Client: The target is the gas vesicle accessory protein GvpU from Enterobacteriaceae: MEEVEKIEAPESEMELQNVVSHKIKDRDLVLLVRMANAGVEIGITLLSKGVMISGLLVSGKSYYEDCVKKMSAAGSTGQGISEYFSQAQELYEPSEDKEIPLNFLHLKDAVILTGQNRTSYNGAIFRIKIEEIDGFFIGNIQA

The starting minibinder is: QNHEEAFYKMLERLLRLLLRAKKSGDPEAFREFQELAIEALREFREYQRNNGGDGEESSFIFQLMQIFVQQVADFLRQ

This is the structural model for those sequences.
Amino acid sequence: MEEVEKIEAPESEMELQNVVSHKIKDRDLVLLVRMANAGVEIGITLLSKGVMISGLLVSGKSYYEDCVKKMSAAGSTGQGISEYFSQAQELYEPSEDKEIPLNFLHLKDAVILTGQNRTSYNGAIFRIKIEEIDGFFIGNIQA
Amino acid sequence: QNHEEAFYKMLERLLRLLLRAKKSGDPEAFREFQELAIEALREFREYQRNNGGDGEESSFIFQLMQIFVQQVADFLRQ
Repeated sequence: MEEVEKIEAPESEMELQNVVSHKIKDRDLVLLVRMANAGVEIGITLLSKGVMISGLLVSGKSYYEDCVKKMSAAGSTGQGISEYFSQAQELYEPSEDKEIPLNFLHLKDAVILTGQNRTSYNGAIFRIKIEEIDGFFIGNIQA
Repeated sequence: QNHEEAFYKMLERLLRLLLRAKKSGDPEAFREFQELAIEALREFREYQRNNGGDGEESSFIFQLMQIFVQQVADFLRQ
């Protein structure tokens, strides 16, 4: 029982986590999401599953604020859902003691481009997993 | 050298300072942030000039830094 399997120890805990447990997130996209969560909103175009999605990168706070507003307008039947969204919104408030979630990005007024088709979702905020983004560039597409 | 990594870390620090300034509402905190952001841009431009300069102006982290500083400057002018 004293025979030890020789596993090369990673140089740091971060390297071990990167190798063993996590999908690799695009560092540049995560940085853009951090900027949006700080209120620095920019136009961005994403590629996900063969579909191009263009819009304004906004904060998760903005997304949950919109959800609360929509559920509150639905009357008393939406009360419990609205309370959930209000609690989730607090995750996106700036704090020195905790980090804002970086698993999702939020895209306002999205335009979806599929071949020659263009579908606009004005007033909507899409919530998209960062790990599901195949590529991106800064700027909105008008075509 | 690992200058690109240094600029990533600088940008993350700038974001943290911006969040603190927004939470506090302190004009001095915004000024400190603005000064650091301008200095970071100056350092990045100096790096690019000394290391070929061509095309590196379009590097992603440099584009982000310029956008970040410009948007904060616009915010502070209001």

Consultant: All structures and mutation outcomes here are computed predictions, not measurements.

Client: What do Gln63Asn, Phe68Tyr and Gln71Ile do in the binder's third helix?

Consultant: The calculation disfavors this mutant. Neither it nor the starting design has a reliable placement on the target, so contacts cannot explain why. The start remains the current lead.

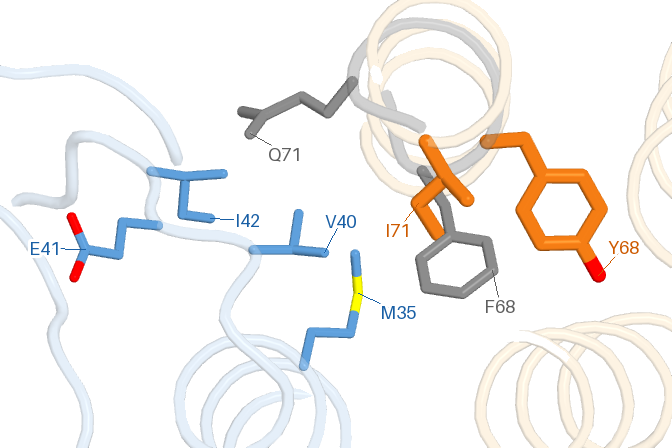
Gln71Ile and Phe68Tyr with target Met35, Val40 and Ile42, showing old side chains in gray, new ones in orange and target residues in blue. These views use one predicted model apiece and draw its polar contacts as dashes; a bond that most other predictions lack is treated as absent in the text.

Client: And Leu19Arg with Phe68Arg?

Consultant: The pair is disfavored. Hydrophobic side chains in the first and third helices become positively charged, and the docking stays uncertain.

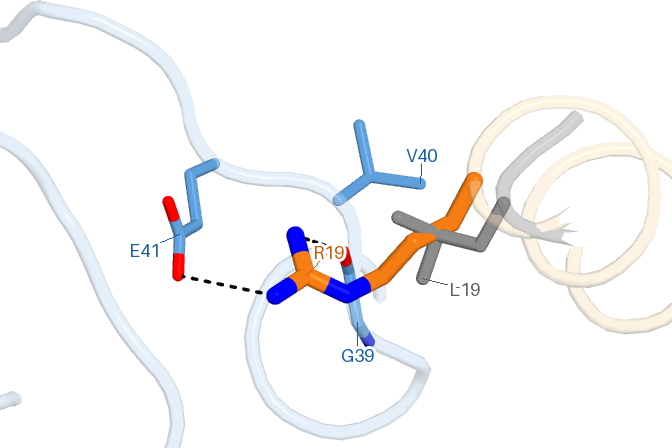
Leu19Arg with target Gly39, Val40 and Glu41, the old binder overlaid on the new pose.

Client: What about Leu11Met, Gln34Leu and Phe60Met?

Consultant: This mutant, altered in every helix, is disfavored. All the new side chains are nonpolar, but no dependable interface emerges.

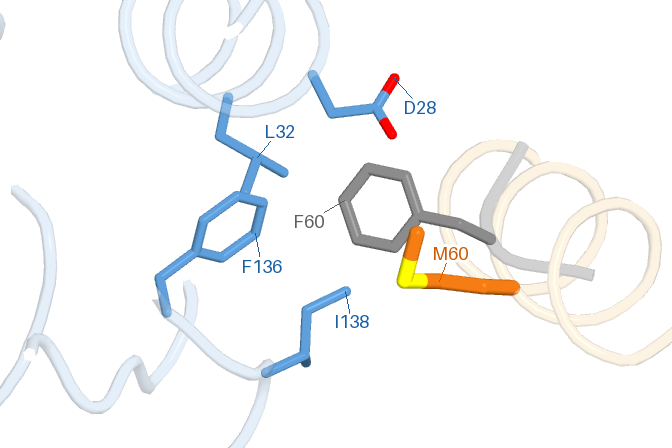
Phe60Met with target Asp28, Leu32, Phe136 and Ile138.

Client: Phe60Trp, Gln63Ala and Leu64Gln?

Consultant: The calculation goes against them. The third helix gets a larger ring at 60, a stub at 63 and a polar group at 64, without settling on the target.

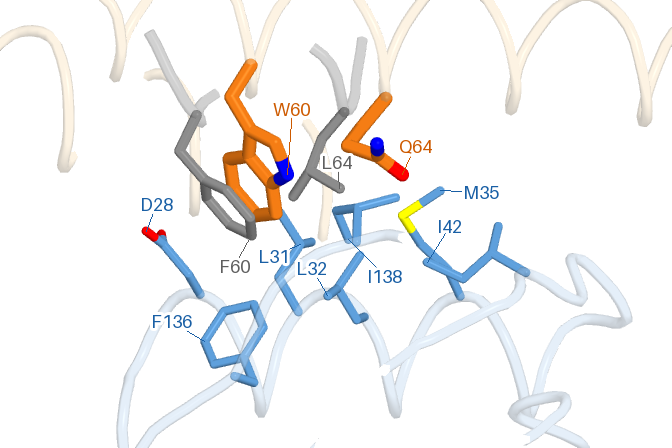
Phe60Trp and Leu64Gln with target Leu31, Leu32, Met35 and Phe136.

Client: How does Leu15Val with Leu64Phe fare?

Consultant: It is disfavored. One leucine shrinks and the other turns aromatic, with no trustworthy contacts to interpret.

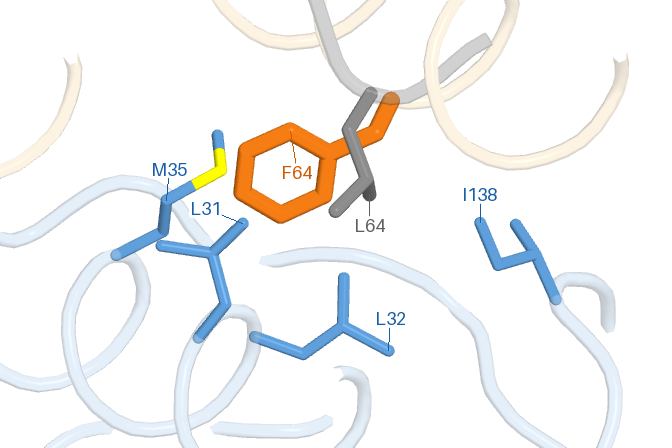
Leu64Phe with target Leu31, Leu32, Met35 and Ile138.

Client: Tyr8Asn, Arg20Asn and Ile61Val?

Consultant: These are disfavored together. Asparagine generally supports helices poorly, which might hurt the first helix, though the binding mode is unresolved.

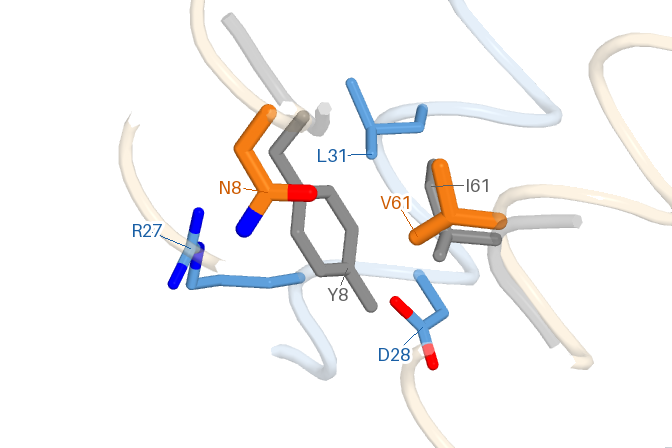
Tyr8Asn and Ile61Val with target Arg27, Asp28 and Leu31.

Client: Suppose we take Tyr8Lys, Glu12Asp and Phe60Asp.

Consultant: The calculation disfavors that. Aromatic rings give way to charges and an acidic side chain shortens, leaving the placement in doubt.

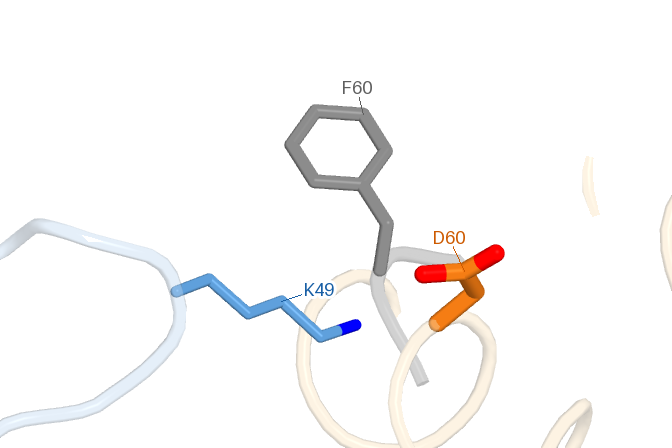
Phe60Asp with target Lys49, the old binder overlaid on the new pose.

Client: Leu11Val, Lys23Gln and Phe60Tyr?

Consultant: The mutant is disfavored. Position 11 shrinks, 23 loses its charge and 60 gains a hydroxyl, but no clear fit results.

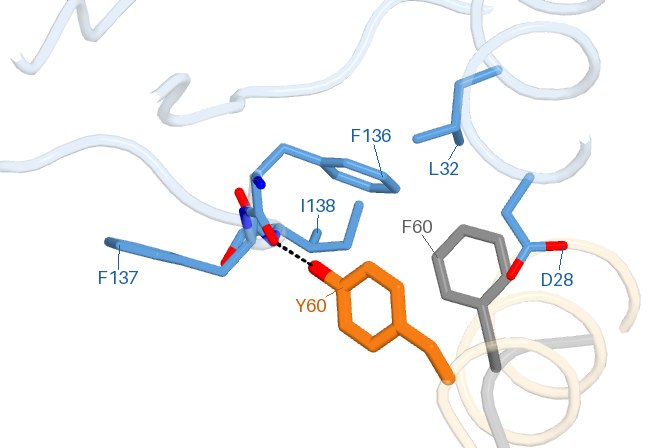
Phe60Tyr with target Asp28, Leu32, Phe136 and Ile138.

Client: What happens with Leu15Glu, Gln63Arg and Ile67Leu?

Consultant: They come out disfavored. Charges enter the first and third helices, and the modelled complex is too uncertain to supply a reason.

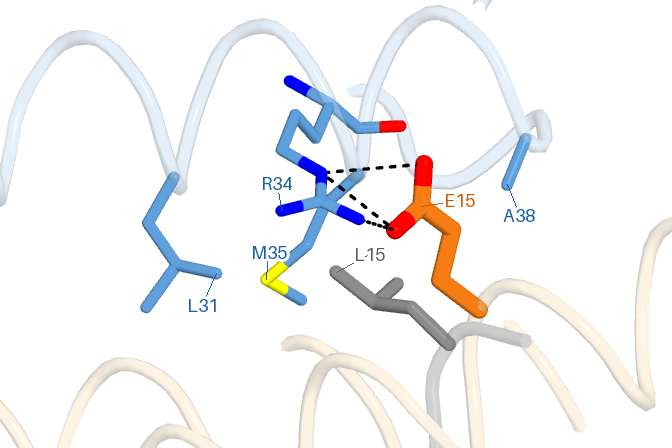
Leu15Glu with target Leu31, Arg34, Met35 and Ala38.

Client: Glu5Arg and Leu19Asn?

Consultant: This is disfavored too. Reversing a charge and making a leucine polar leaves the first helix without a defined site.

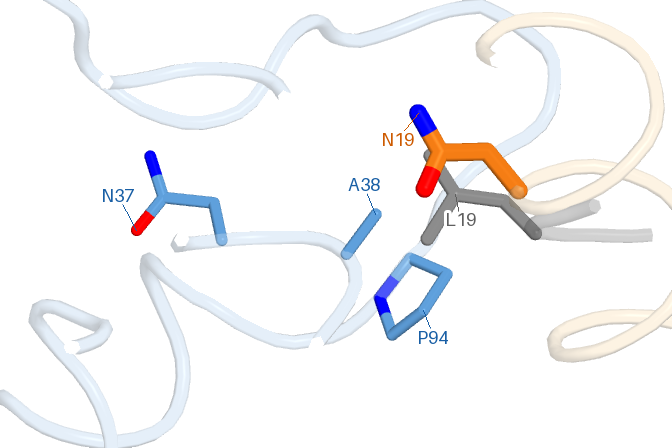
Leu19Asn with target Asn37, Ala38 and Pro94.

Client: And Glu5Asp, Leu18Val and Lys22Thr?

Consultant: The calculation disfavors the set, with no credible docking. Each replacement is shorter and less helix-friendly, a possible cost. The current lead is still the start.

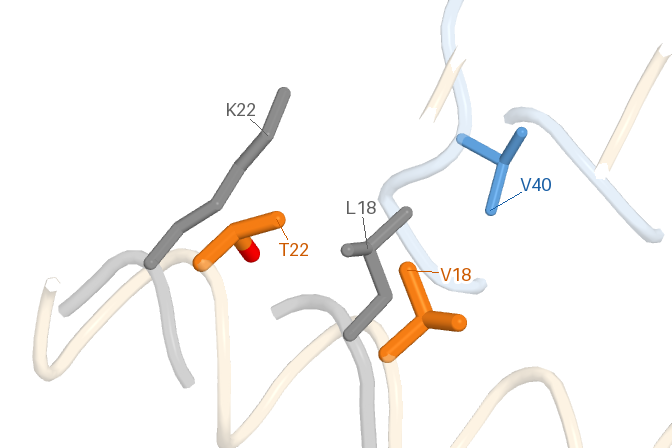
Leu18Val and Lys22Thr with target Val40, the old binder overlaid on the new pose.

Client: What about Lys23Val, Phe60Met and Val72Ala?

Consultant: This mutant is favored and becomes the current lead. A defined interface now appears. In the binder's first helix, Val23 rests against the target's loop residues Pro94 and Ser95. In the third, Met60 meets target Asp28, Phe136 and Ile138, while Ala72 makes no consistent contact. Valine plausibly suits the proline ring, and flexible methionine the hydrophobic strand residues. No mutation can take sole credit, and Phe60Met was disfavored with different companions.

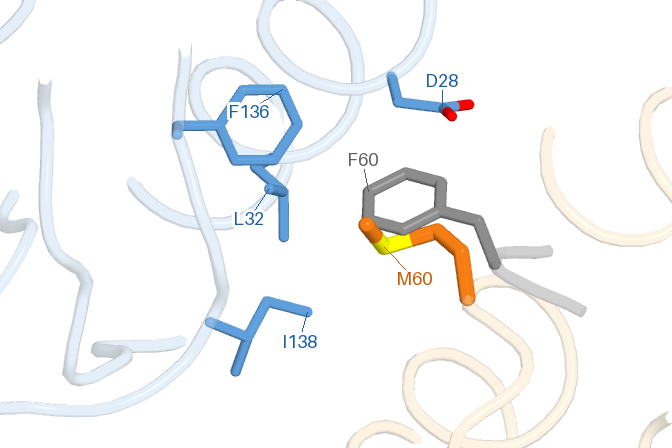
Phe60Met with target Asp28, Leu32, Phe136 and Ile138.

Client: On that lead, Glu5Tyr, Tyr8Trp and Met60Trp?

Consultant: They are strongly disfavored, and the defined placement disappears. In the lead, binder Glu5 forms a salt bridge with target Arg27, and binder Tyr8 lies against target Arg27, Asp28 and Leu31, hydrogen-bonding to Asp28. The mutant removes both the charge and that hydroxyl, and tryptophan may crowd the spot Met60 fills.

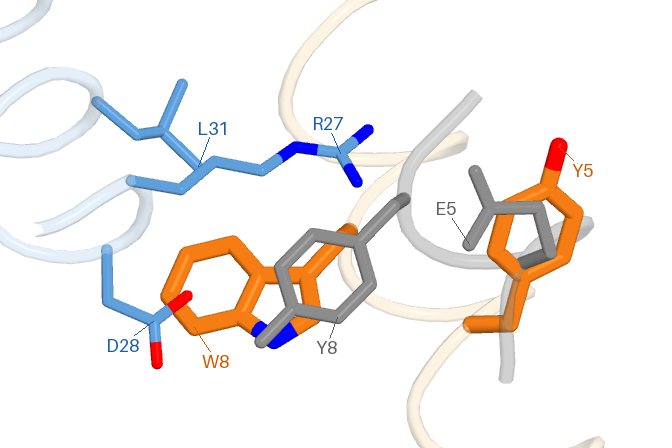
Tyr8Trp and Glu5Tyr with target Arg27, Asp28 and Leu31.

Client: Leu19Ala, Met60Arg and Leu64Tyr?

Consultant: The calculation disfavors them, and the docking becomes unreliable. The lead's Leu19 touches target Ala38 and Pro94, and its Leu64 touches target Leu32. Alanine may fall short, tyrosine may be too bulky, and Arg60 would bring a charge toward target Phe136 and Ile138.

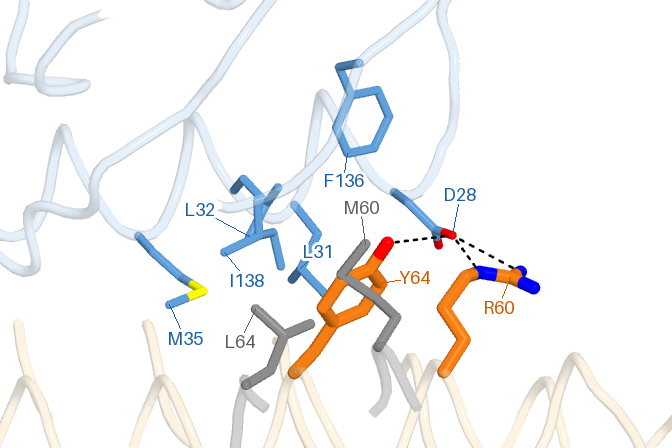
Leu64Tyr and Met60Arg with target Asp28, Leu32, Phe136 and Ile138.

Client: What if Leu19Ala comes with Lys22Phe?

Consultant: That pair is heavily disfavored, with no dependable pose. Binder Leu19 and Lys22 both contact target Ala38 in the lead. Trimming one and making the other a rigid ring probably spoils the fit at the end of that target helix.

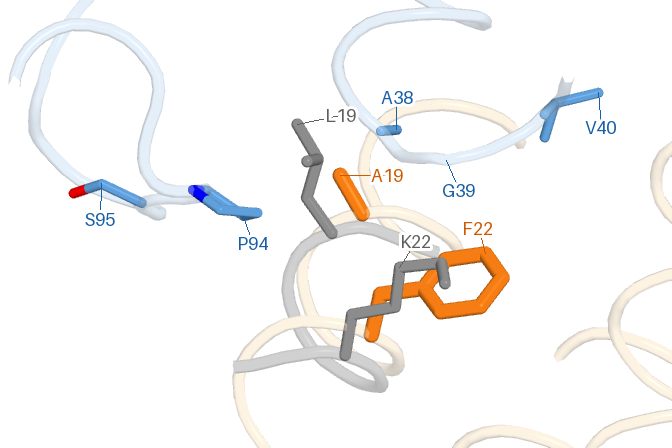
Leu19Ala and Lys22Phe with target Ala38, Gly39 and Pro94, the mutant overlaid on the earlier design's pose.

Client: Leu19Ile, Lys22Arg and Met60Ile?

Consultant: The calculation strongly favors this mutant, making it the current lead. Binder residue 19 shifts from target Ala38 and Pro94 to Ser95 and Glu96. Where Lys22 simply touched target Ala38, Arg22 hydrogen-bonds to its backbone and lies against Gly39. Arginine is well suited to the free carbonyls at a helix end. Ile60 keeps methionine's partners, target Asp28, Phe136 and Ile138, perhaps fitting more firmly. The individual contributions cannot be separated.

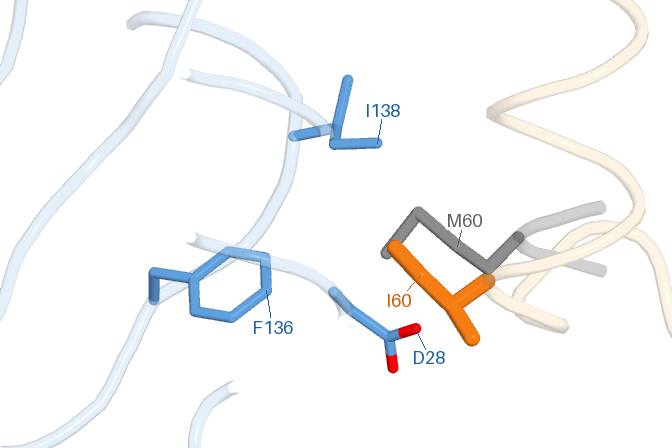
Met60Ile with target Asp28, Phe136 and Ile138.

Client: How about Glu12His, Leu18Ala and Arg22Gln?

Consultant: They are sharply disfavored, and the placement is no longer secure. The lead's Glu12 forms a salt bridge with target Arg34, while its Leu18 and Arg22 engage target Ala38. Losing the acid and shortening the other two side chains probably loosens the first helix.

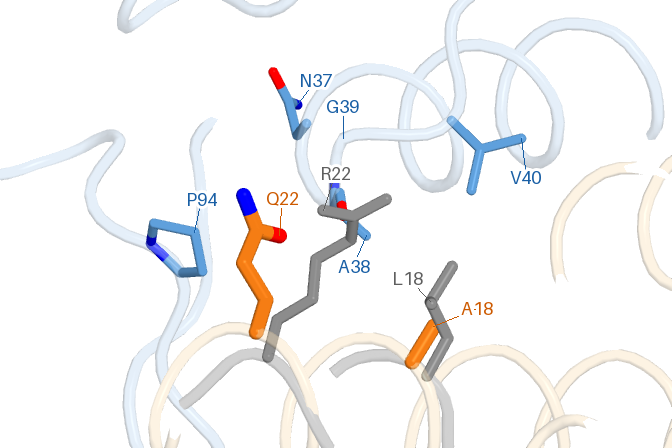
Arg22Gln and Leu18Ala with target Ala38, Gly39 and Pro94.

Client: Glu5Asp, Leu15Tyr and Arg22His?

Consultant: This mutant is strongly disfavored, though it still docks. The shorter Asp5 only grazes target Arg27, losing the salt bridge. Binder residue 15 keeps target Arg34 but trades Met35 for Ala38. His22 retains the backbone hydrogen bond to target Ala38 and touches Pro94 instead of Gly39. Elsewhere, binder Leu11 loses target Leu31, while Tyr8 gains it and Val23 gains Ser95. The lost ion pair and rearranged hydrophobic packing may outweigh those additions.

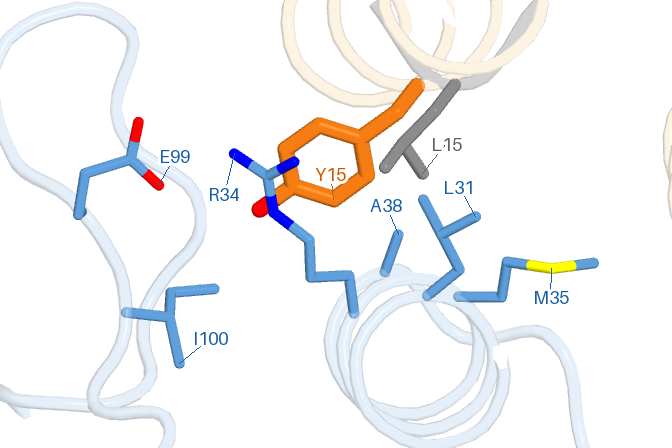
Leu15Tyr with target Leu31, Arg34, Met35 and Ala38.

Client: And Ala29His with Leu64Ile?

Consultant: The pair is favored by the calculation and becomes the current lead. Binder position 29, in the second helix, has no lasting target contact before or after. Leu64 touched target Leu32, whereas Ile64 also reaches Leu31 and Met35. That broader hydrophobic contact is the likelier explanation, although the mutations are not assessed separately.

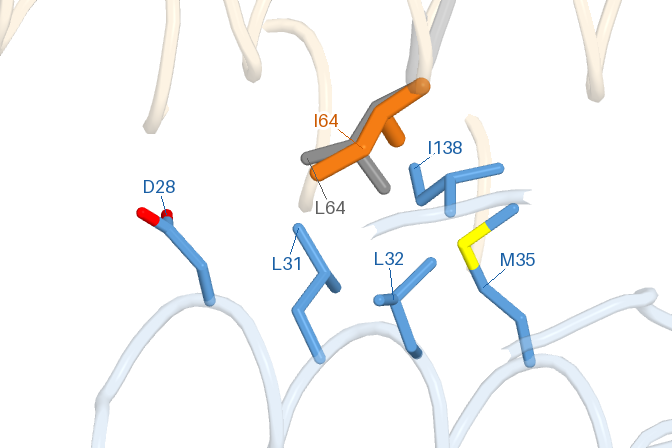
Leu64Ile with target Leu31, Leu32, Met35 and Ile138.

Client: Which design is best overall?

Consultant: That last lead, strongly favored over the start and with a confidently predicted interface. It carries Leu19Ile, Lys22Arg, Lys23Val, Ala29His, Phe60Ile, Leu64Ile and Val72Ala.

Its sequence is: QNHEEAFYKMLERLLRLLIRARVSGDPEHFREFQELAIEALREFREYQRNNGGDGEESSIIFQIMQIFVQQAADFLRQ

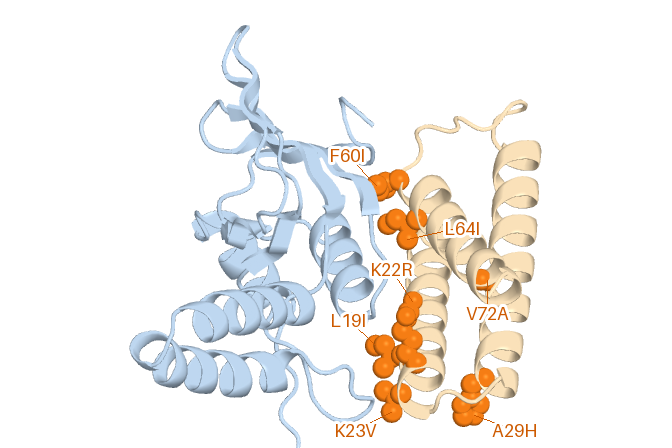
The final complex, with the target pale blue, the binder pale orange and side chains that differ from the start as orange spheres.

Client: So what does this target want from a binder?

Consultant: The predictions favor aliphatic side chains from the first and third helices over the target's hydrophobic patch. Binder Leu11, Leu15 and Ile64 cover target Leu31, Leu32 and Met35, joined at Met35 by the aromatic Phe68. Binder Ile60, Gln63 and Ile67 meet the strand carrying target Phe136 and Ile138, and Gln71 touches target Val40.

Around that patch, they favor glutamates at binder positions 5 and 12 for target Arg27 and Arg34, tyrosine at 8 for Asp28, and arginine at 22 for the Ala38 backbone. Binder Ile19, Arg20 and Val23 lie against the target loop from Pro94 to Glu96.

They argue against shortening or removing those glutamates, large rings or charges at 60, aromatics at 64, and very small or polar residues at 19. Every mutant combines several mutations, so these preferences are inferences, and actual binding remains unknown.